# Designing a minibinder against GreA

One aspartate gives this site its character. It sits on a strand with other acids close by, and the starting binder sets a pair of lysines against it. The target is transcription elongation factor GreA from the PVC group of bacteria, and the sequence used may be only one domain of it. The binder is a 94-residue minibinder. The structures and the outcomes on this page are all predictions from a structure model; no assay has measured any of them.

Target sequence: MEFLTAEEKAQLEAKLAAAKAKRPEFSERIAEARALGDLKENAEYHAAREDQGMNEAEIRRLEEKLSNAKVVNQDHVPTDVVFLGATVKLREVDSGDEELYRLVGEATGSIHDEIVEVTATSPMGESLMKARVGETIRVDAPRGTIRFEIIEIV

Starting binder, the first incumbent: NKKLIKLLKKKIFVLEIELERAGKELKKEFKKEKKEAKKKDDDDDDDDDDDDEEDFEKEFDDWLNSDGFSPDRFRYRFLKKLKERFEKELKKLQ

The predicted pose of the binder on its target:
Amino acid sequence: MEFLTAEEKAQLEAKLAAAKAKRPEFSERIAEARALGDLKENAEYHAAREDQGMNEAEIRRLEEKLSNAKVVNQDHVPTDVVFLGATVKLREVDSGDEELYRLVGEATGSIHDEIVEVTATSPMGESLMKARVGETIRVDAPRGTIRFEIIEIV
Amino acid sequence: NKKLIKLLKKKIFVLEIELERAGKELKKEFKKEKKEAKKKDDDDDDDDDDDDEEDFEKEFDDWLNSDGFSPDRFRYRFLKKLKERFEKELKKLQ
């Protein structure tokens, strides 16, 4: 069972619709590449098929995510409690390092913001869910237990 | 850029924790499927079920990437590729 915010669900639904809307475009590219003959279109045909395959894989992934996800509502969560969608400042106790972490239903992989995404289904995400500001959470990692103090919810 | 290096290391660290749990669960699933496939084979093929761990890991990787329908496998592959992307970016900075 996976959790999404309503906003995350809407974003995934929009991505799914956009990917489905591209299907005719790929079919047309493939048909045009085949019509021009072997020597001129071998690279274009293979590129078009690869792009189509990637798009269909994304459609399948999104449909699976959406069909298996439960949407959760944050409207009544206390402001000092970590819940799905929250961005929190955590201090790693042993090092003193502070970073921003966001508890997400699906990782986006963004490298442009200074936020570390933590999925709610991960061990760290489970420890963060419903924890309060001021608590110290423990996360079991391959090198041992790591402790994080919840400094604030941004 | 030292801040970006630290940030990437934290992103990789978080992914490693998630992948460790997800990988263990998927390996249990794979072992169950492998056992069910052997159950249907009546030939006494006692060649060896004592494969070394390198053969298991290869078989597991092949299973992960097979056409089989599994949201957990899709998610695991996605997270693994994301970690690899962050590792490549980290190497560029070091």

The aspartate is Asp97. The binder's Lys6 and Lys10, on its first helix, lie against it, and Lys10 also pairs with the target's Glu92. Further along the same helix, Val14 and Ile17 cover hydrophobic parts of the target, and Arg21 reaches the target's Glu126. The binder's third helix touches the target's helical region and the loop around Gly109. Each variant below is compared with the incumbent, the best design so far.

## 1. Ile17Met and Arg21Ile

With Ile17Met and Arg21Ile, the binder likely ranks far below the incumbent, which stays. Both positions are on helix 1. Ile17 rests on the target's Pro123, Val139 and Ala141; Met17 gives up Pro123 and touches Met124 instead. Arg21 bonds to the backbone of Thr121, covers Pro123 and forms a salt bridge with Glu126, whereas Ile21 keeps only Pro123. A greasy side chain in place of a charged one beside an acid is a plausible cost, but the variant does not separate the two substitutions.

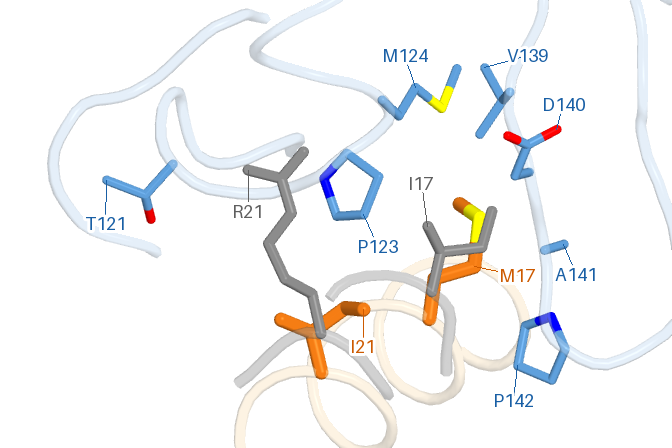
Ile17Met and Arg21Ile beside target residues Pro123, Met124, Val139 and Ala141, with the old side chains in gray, the new ones in orange and the target in blue. Only one of the repeated predictions is pictured each time, with dashes for its possible hydrogen bonds; only those that persist from model to model count as bonds in the text.

## 2. Arg21Lys and Arg85Tyr

Introducing Arg21Lys and Arg85Tyr into the binder leaves its predicted affinity for the target about the same, so neither is carried forward. Lys21 repeats all that Arg21 does: the hydrogen bond to the Thr121 backbone, the contact with Pro123 and the salt bridge with Glu126. This fits the two side chains sharing a positive charge. On helix 3, Arg85 only grazes the target's Gly109 and Ile111, while Tyr85 settles against Ile111.

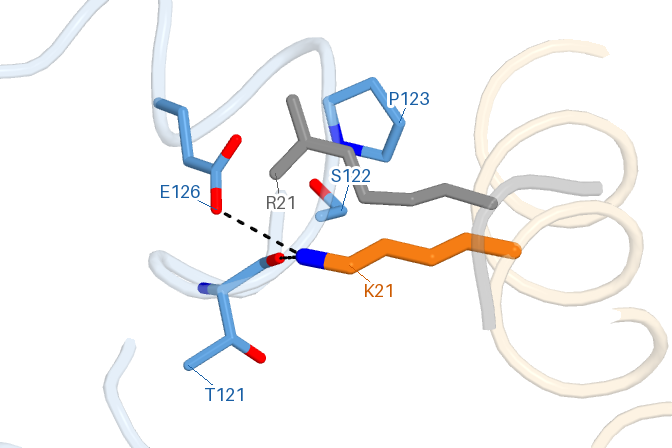
Arg21Lys with target residues Thr121, Ser122, Pro123 and Glu126.

## 3. Lys10Trp and Val14Gln

For Lys10Trp and Val14Gln, the expected consequence for complex formation is a large loss, and the incumbent stays. Lys10 pairs with the target's Glu92 and lies along Asp97. Val14, one turn on, covers Tyr101, Val116 and Val118. The model cannot place either new side chain with confidence, so there are no new contacts to compare. The likely problem is one of character: tryptophan brings no charge to the acids, and glutamine is polar where the surroundings are largely hydrophobic. The share of each is unknown.

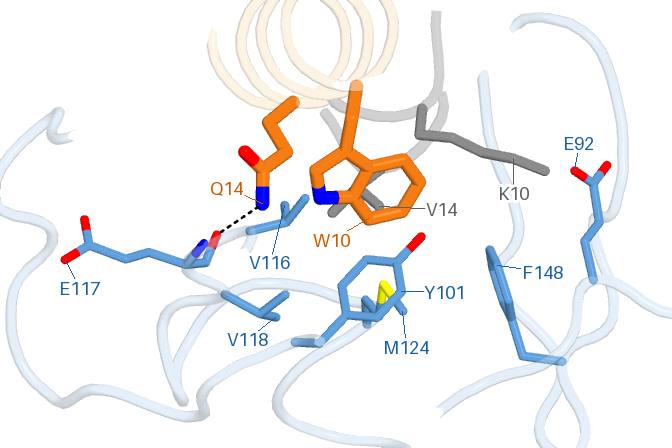
Lys10Trp and Val14Gln near target residues Glu92, Tyr101, Val116 and Val118.

## 4. Phe69Gly and Phe86His

What Phe69Gly and Phe86His do, basically, is boost predicted binding, and this variant becomes the new incumbent. Phe69, in a binder loop, lies against the target's Arg60; Gly69 has no steady contact at all. Phe86, on helix 3, touches Gly109 and Ile111, and His86 keeps only Ile111. Elsewhere, the binder's Pro71 gains Arg61, and Lys11 exchanges one backbone hydrogen bond in the 110–115 loop for another. The direct contacts at both edited positions shrink, so they do not explain the gain.

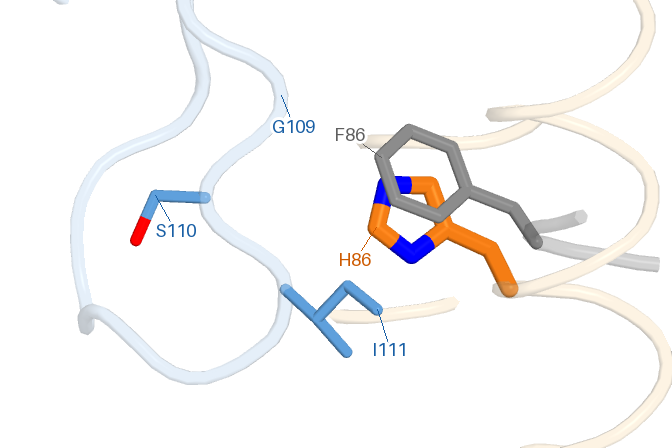
Phe86His with target residues Gly109, Ser110 and Ile111.

## 5. Lys6Arg and Lys11Met

When Lys6Arg and Lys11Met are modeled, the complex with the target is essentially unaffected, and the incumbent stays. Lys6 forms its salt bridge with Asp97. Arg6 still touches Asp97 but pairs with Glu99, another acid on the target's strands. Lys11 hydrogen-bonds to the backbone of Ser110, Ile111 and Asp113 and covers Val116; Met11 trades those bonds for contact with Ile111 and Val116. Position 6 keeps its positive charge among acids, which may be why the change there is tolerated.

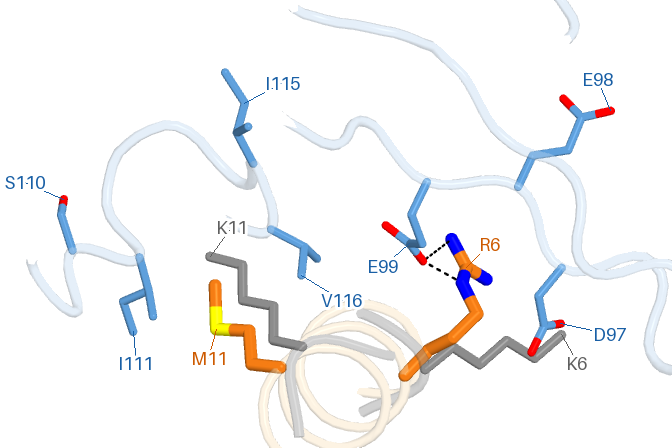
Lys6Arg and Lys11Met beside target residues Asp97, Glu99, Ile111 and Val116.

## 6. Lys10Tyr and Lys11Tyr

Here Lys10Tyr and Lys11Tyr are examined. Predicted binding to the target is diminished by them, and the incumbent stays. Lys10 has salt bridges with Glu92 and Asp97. Tyr10 replaces them with hydrogen bonds to Glu92, Ser95 and Asp97 and spreads over Glu99 and Phe148 as well. Tyr11 gives up the backbone bonds of Lys11 but reaches Ile111, Val116 and Glu117. The new contacts are numerous, yet the variant falls behind. Losing positive charge beside the acids, at position 10 above all, is a reasonable inference, though the pair was tried together.

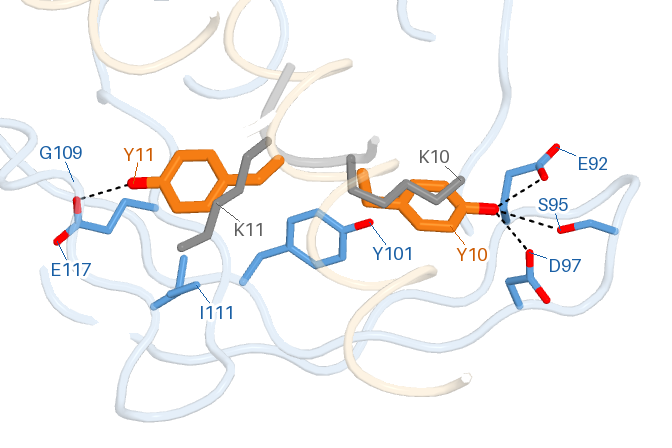
Lys10Tyr and Lys11Tyr with target residues Glu92, Asp97, Ile111 and Glu117.

## 7. Leu7Lys and Lys11Thr

With Leu7Lys and Lys11Thr, the binder likely ranks alongside the incumbent, which is kept. Leu7 rests on the target's Glu114. Lys7 keeps that contact, hydrogen-bonds to the Glu114 backbone and forms a salt bridge with Glu99. Thr11 makes only slight contact with Ile111 and Val116, and the backbone bonds of Lys11 are gone. Around them, Lys6 moves from Asp97 to Glu99, and Phe13 lets go of Phe148. New charge pairing at position 7 may offset what is lost at position 11.

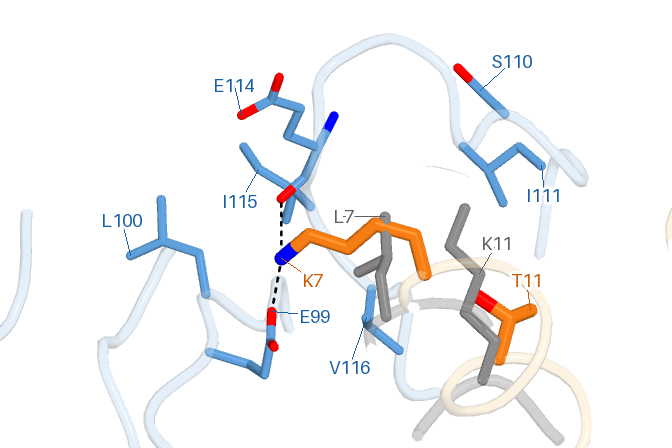
Leu7Lys and Lys11Thr near target residues Glu99, Ile111, Glu114 and Val116.

## 8. Leu7Phe and Phe78Met

Introducing Leu7Phe and Phe78Met into the binder leaves its predicted affinity about where it was, and the incumbent stays. Phe7 keeps Glu114 and adds Ile111, Ile115 and Val116, as a larger hydrophobic side chain can. On helix 3, Phe78 lightly brushes Ala107, Thr108 and Gly109, whereas Met78 lies against Arg61. Meanwhile Lys10 loses its contact and salt bridge with Asp97, which may cancel the added hydrophobic cover.

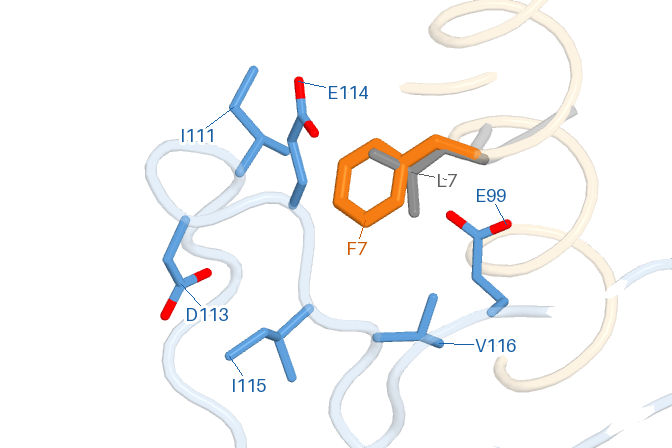
Leu7Phe with target residues Ile111, Glu114, Ile115 and Val116.

## 9. Phe13Gln and Glu20Asp

For Phe13Gln and Glu20Asp, the expected consequence for complex formation is a gain, and both substitutions enter the new incumbent. Phe13, on helix 1, covers Ala141, Ile146 and Phe148 of the target; Gln13 touches only Ile146. Asp20 keeps both the negative charge of Glu20 and its contact with Pro142. Val14 now also reaches Tyr101. On balance the edited positions touch less of the target than before, so the contacts leave the improvement unexplained.

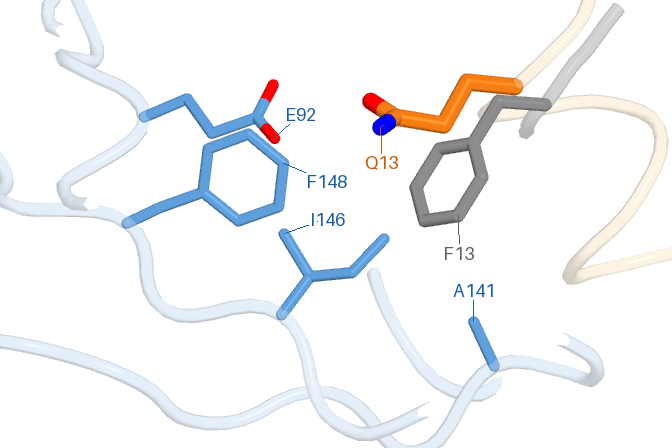
Phe13Gln beside target residues Ala141, Ile146 and Phe148.

## 10. Arg21His and Arg75Asn

What Arg21His and Arg75Asn do, basically, is leave predicted binding as it was, and the incumbent stays. Arg21 covers Pro123 and pairs with Glu126; His21 retains Pro123 and loses the salt bridge. On helix 3, Arg75 lies only loosely near Thr119 and Thr121, and Asn75 has no steady contact. Glu18 gains a hydrogen bond to the backbone of Thr119, while Phe74 loses Ala57. The pairing with Glu126 seems dispensable here, perhaps because the contact with Pro123 survives beneath a side chain that is still polar.

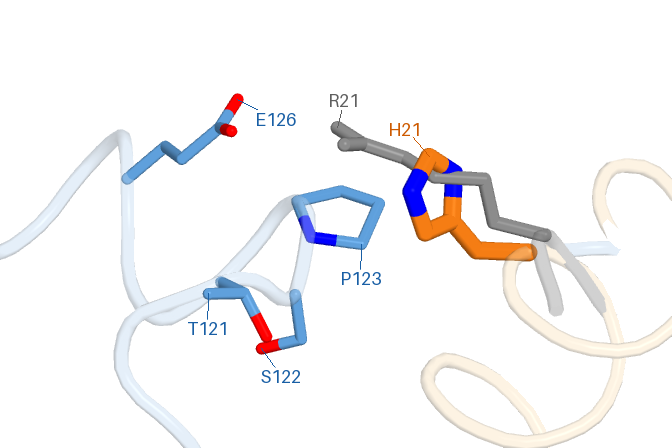
Arg21His with target residues Thr121, Pro123 and Glu126.

## 11. Leu7Tyr and Pro71His

When Leu7Tyr and Pro71His are modeled, the complex is neither clearly stabilized nor destabilized, and the incumbent stays. Tyr7 keeps Glu114, adds Glu99, Ile115 and Val116, and hydrogen-bonds to the backbone of Leu100 and Glu114. At the start of helix 3, Pro71 rests on Glu64; His71 also touches Glu2 and Lys65 and hydrogen-bonds to Glu2. Against these gains, Val14 loses Tyr101 and Phe74 loses Ala57. Those losses may balance the new contacts.

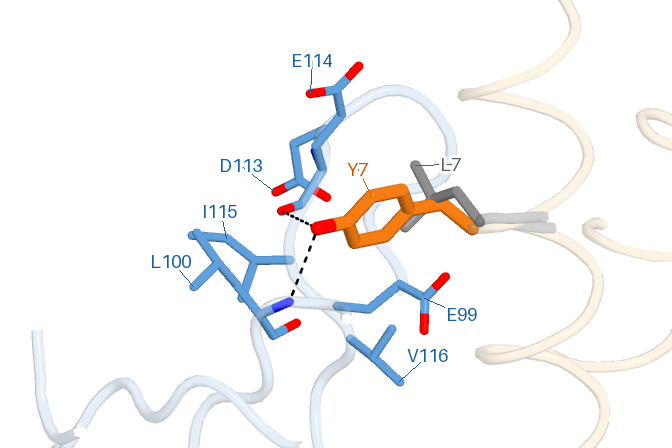
Leu7Tyr near target residues Glu99, Leu100, Glu114 and Val116.

## 12. Arg21Gln and Leu82Phe

Here Arg21Gln and Leu82Phe are examined. Predicted binding is practically unaffected by them, and the incumbent stays. Gln21 holds on to Pro123 but, having no charge, cannot form the salt bridge with Glu126. On helix 3, Leu82 touches Gly109, and the larger Phe82 extends to Ala107 and Thr108. The backbone of the binder's Gly69 also gains a hydrogen bond to Arg60. The wider contact at position 82 may make up for the lost pairing at 21.

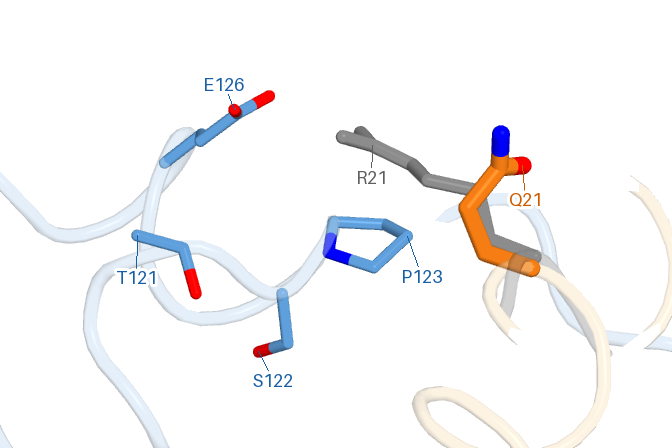
Arg21Gln with target residues Thr121, Pro123 and Glu126.

## 13. Ile17Val and Glu18Thr

With Ile17Val and Glu18Thr, the binder likely ranks level with the incumbent, which is kept. Val17 still covers Pro123, Val139 and Ala141, the same three residues as Ile17. Glu18 hydrogen-bonds to Thr119 and touches Ser122; Thr18 keeps only Ser122. The result fits position 17 staying hydrophobic, and it suggests that the bond to Thr119 carries little weight in the prediction.

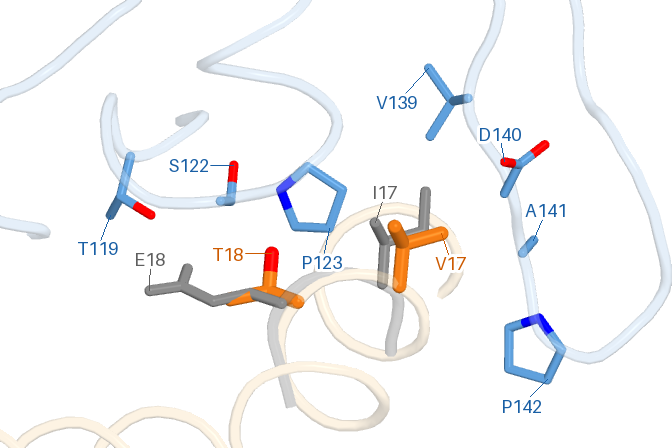
Ile17Val and Glu18Thr beside target residues Thr119, Ser122, Val139 and Ala141.

## 14. Lys10Asp and Arg75Met

Introducing Lys10Asp and Arg75Met into the binder greatly decreases its predicted affinity for the target, and the incumbent stays. Lys10 has salt bridges with Glu92 and Asp97. Asp10 reverses the charge and ends up near Glu99, acid facing acid, and the whole pose shifts. Met75 makes only faint contact with Arg61. Repulsion at position 10 is the likeliest cause, though Arg75Met was present too.

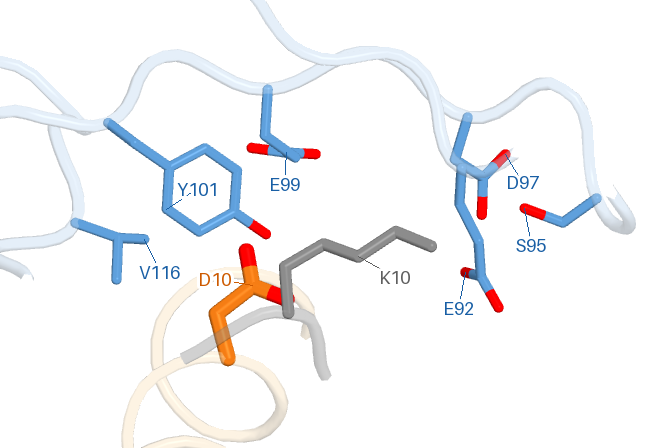
Lys10Asp with target residues Glu92, Asp97 and Glu99.

## 15. Leu7Phe and Ile17Asn

For Leu7Phe and Ile17Asn, the expected consequence for complex formation is a loss, and the incumbent stays. Phe7 touches Glu114 and Val116. Asn17 keeps Ala141 but loses Pro123 and Val139. Lys6 and Lys10 also lose their contacts with Asp97, although Lys6 gains a salt bridge with Glu99. Leu7Phe made no clear difference in an earlier pairing, so suspicion falls on a polar side chain in a hydrophobic spot at position 17.

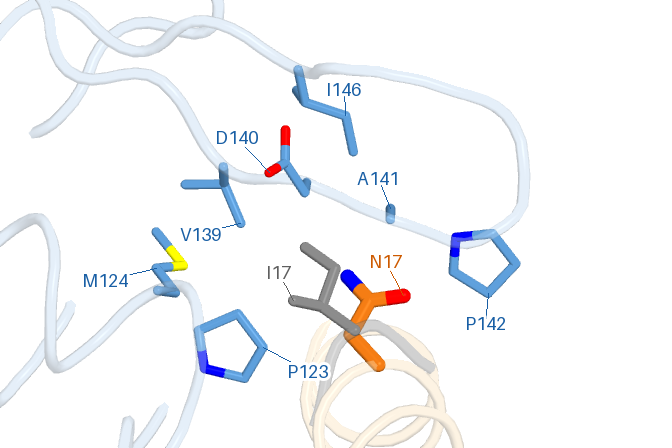
Ile17Asn near target residues Pro123, Val139 and Ala141.

## 16. Lys11Asn and Glu18Asp

What Lys11Asn and Glu18Asp do, basically, is leave predicted binding unchanged, and the incumbent stays. Lys11 hydrogen-bonds to the backbone of Ser110 and Asp113 and covers Val116; the shorter Asn11 keeps only Val116. Asp18 has the same charge as Glu18 and still bonds to Thr119 and touches Ser122. Leu7 gains Ile111 and Lys6 gains Glu99, which may compensate for the lost backbone bonds.

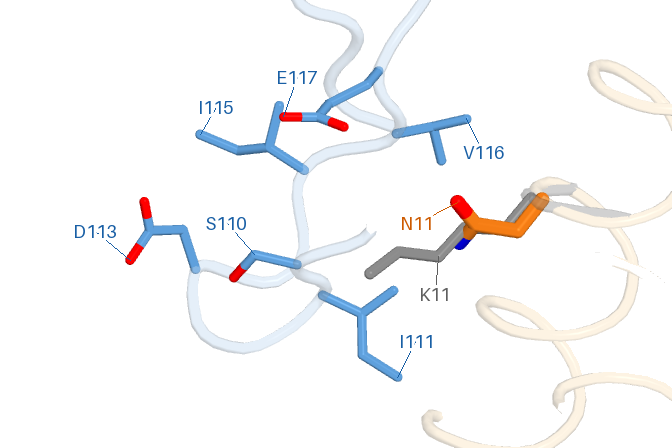
Lys11Asn with target residues Ser110, Asp113 and Val116.

## 17. Asn65Arg and Phe78Gln

When Asn65Arg and Phe78Gln are modeled, the complex with the target is stabilized, and this variant replaces the incumbent. Position 65, on helix 2, has no steady contact with the target before or after. On helix 3, Phe78 only skims Ala107, Thr108 and Gly109, while Gln78 hydrogen-bonds to Glu58 and Arg61. Nearby, Phe74 gains Met54, and Arg75 gains Arg61 and Glu106. A polar side chain among charged residues plausibly helps, but Asn65Arg is not isolated.

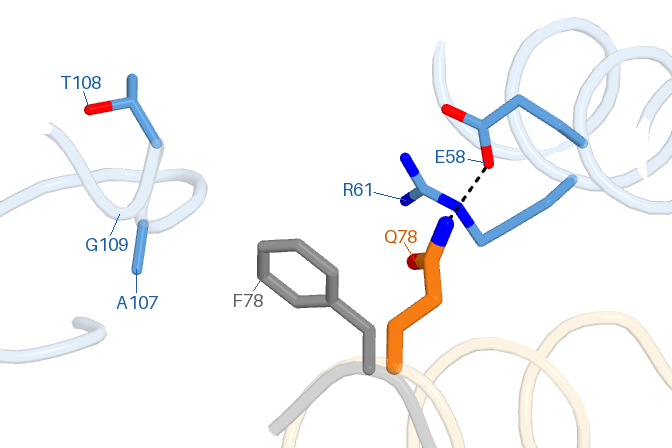
Phe78Gln beside target residues Glu58, Arg61, Ala107 and Gly109.

## The final design

The best design carries Phe13Gln, Glu20Asp, Asn65Arg, Phe69Gly, Phe78Gln and Phe86His. It is predicted to rank far above the starting binder, and the model is confident of its interface.

Final binder: NKKLIKLLKKKIQVLEIELDRAGKELKKEFKKEKKEAKKKDDDDDDDDDDDDEEDFEKEFDDWLRSDGGSPDRFRYRQLKKLKERHEKELKKLQ

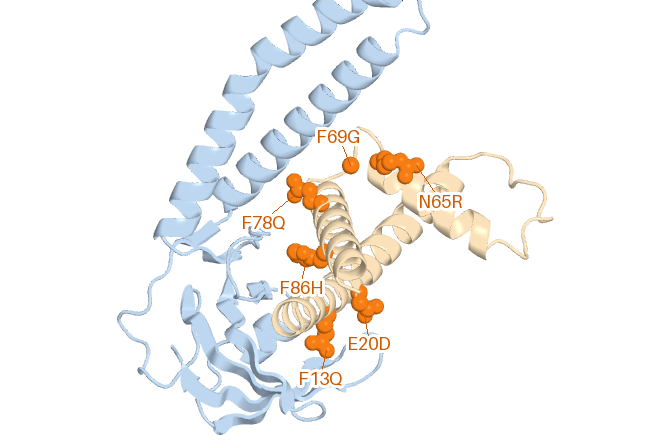
The whole final complex, with the target in pale blue, the binder in pale orange and the side chains that differ from the start as orange spheres.

## What this target wants from a binder

The predictions favor positive charge against the acidic strands. Position 10, facing Glu92 and Asp97, is the clearest case: tryptophan, tyrosine and aspartate all appear in variants that fall behind, each alongside another substitution. Position 6 accepts lysine or arginine.

Next to this charged patch, the predictions favor a hydrophobic side chain at position 17, over Pro123, Val139 and Ala141. Isoleucine and valine serve equally, while asparagine appears in a weaker variant. Methionine does too, but paired with Arg21Ile. Valine at 14 suits Tyr101, Val116 and Val118; its only replacement, glutamine, was tried together with a change at position 10, so that lesson is tentative.

Position 21 tolerates lysine, histidine and glutamine, so its salt bridge with Glu126 looks helpful at most. Isoleucine there is best avoided, with the doubt that it came with Ile17Met. Positions 7, 11 and 18 are permissive: several kinds of side chain leave the prediction level, even when they add or remove contacts.

On helix 3, glutamine at 78 suits the charged pair Glu58 and Arg61. More broadly, every predicted gain includes the removal of at least one phenylalanine, at 13, 69, 78 or 86, in favor of a polar residue or glycine. Each came with a second substitution, so this is a trend rather than a rule. The predictions also warn against counting contacts: some variants gain many and fall behind, while others lose some and move ahead.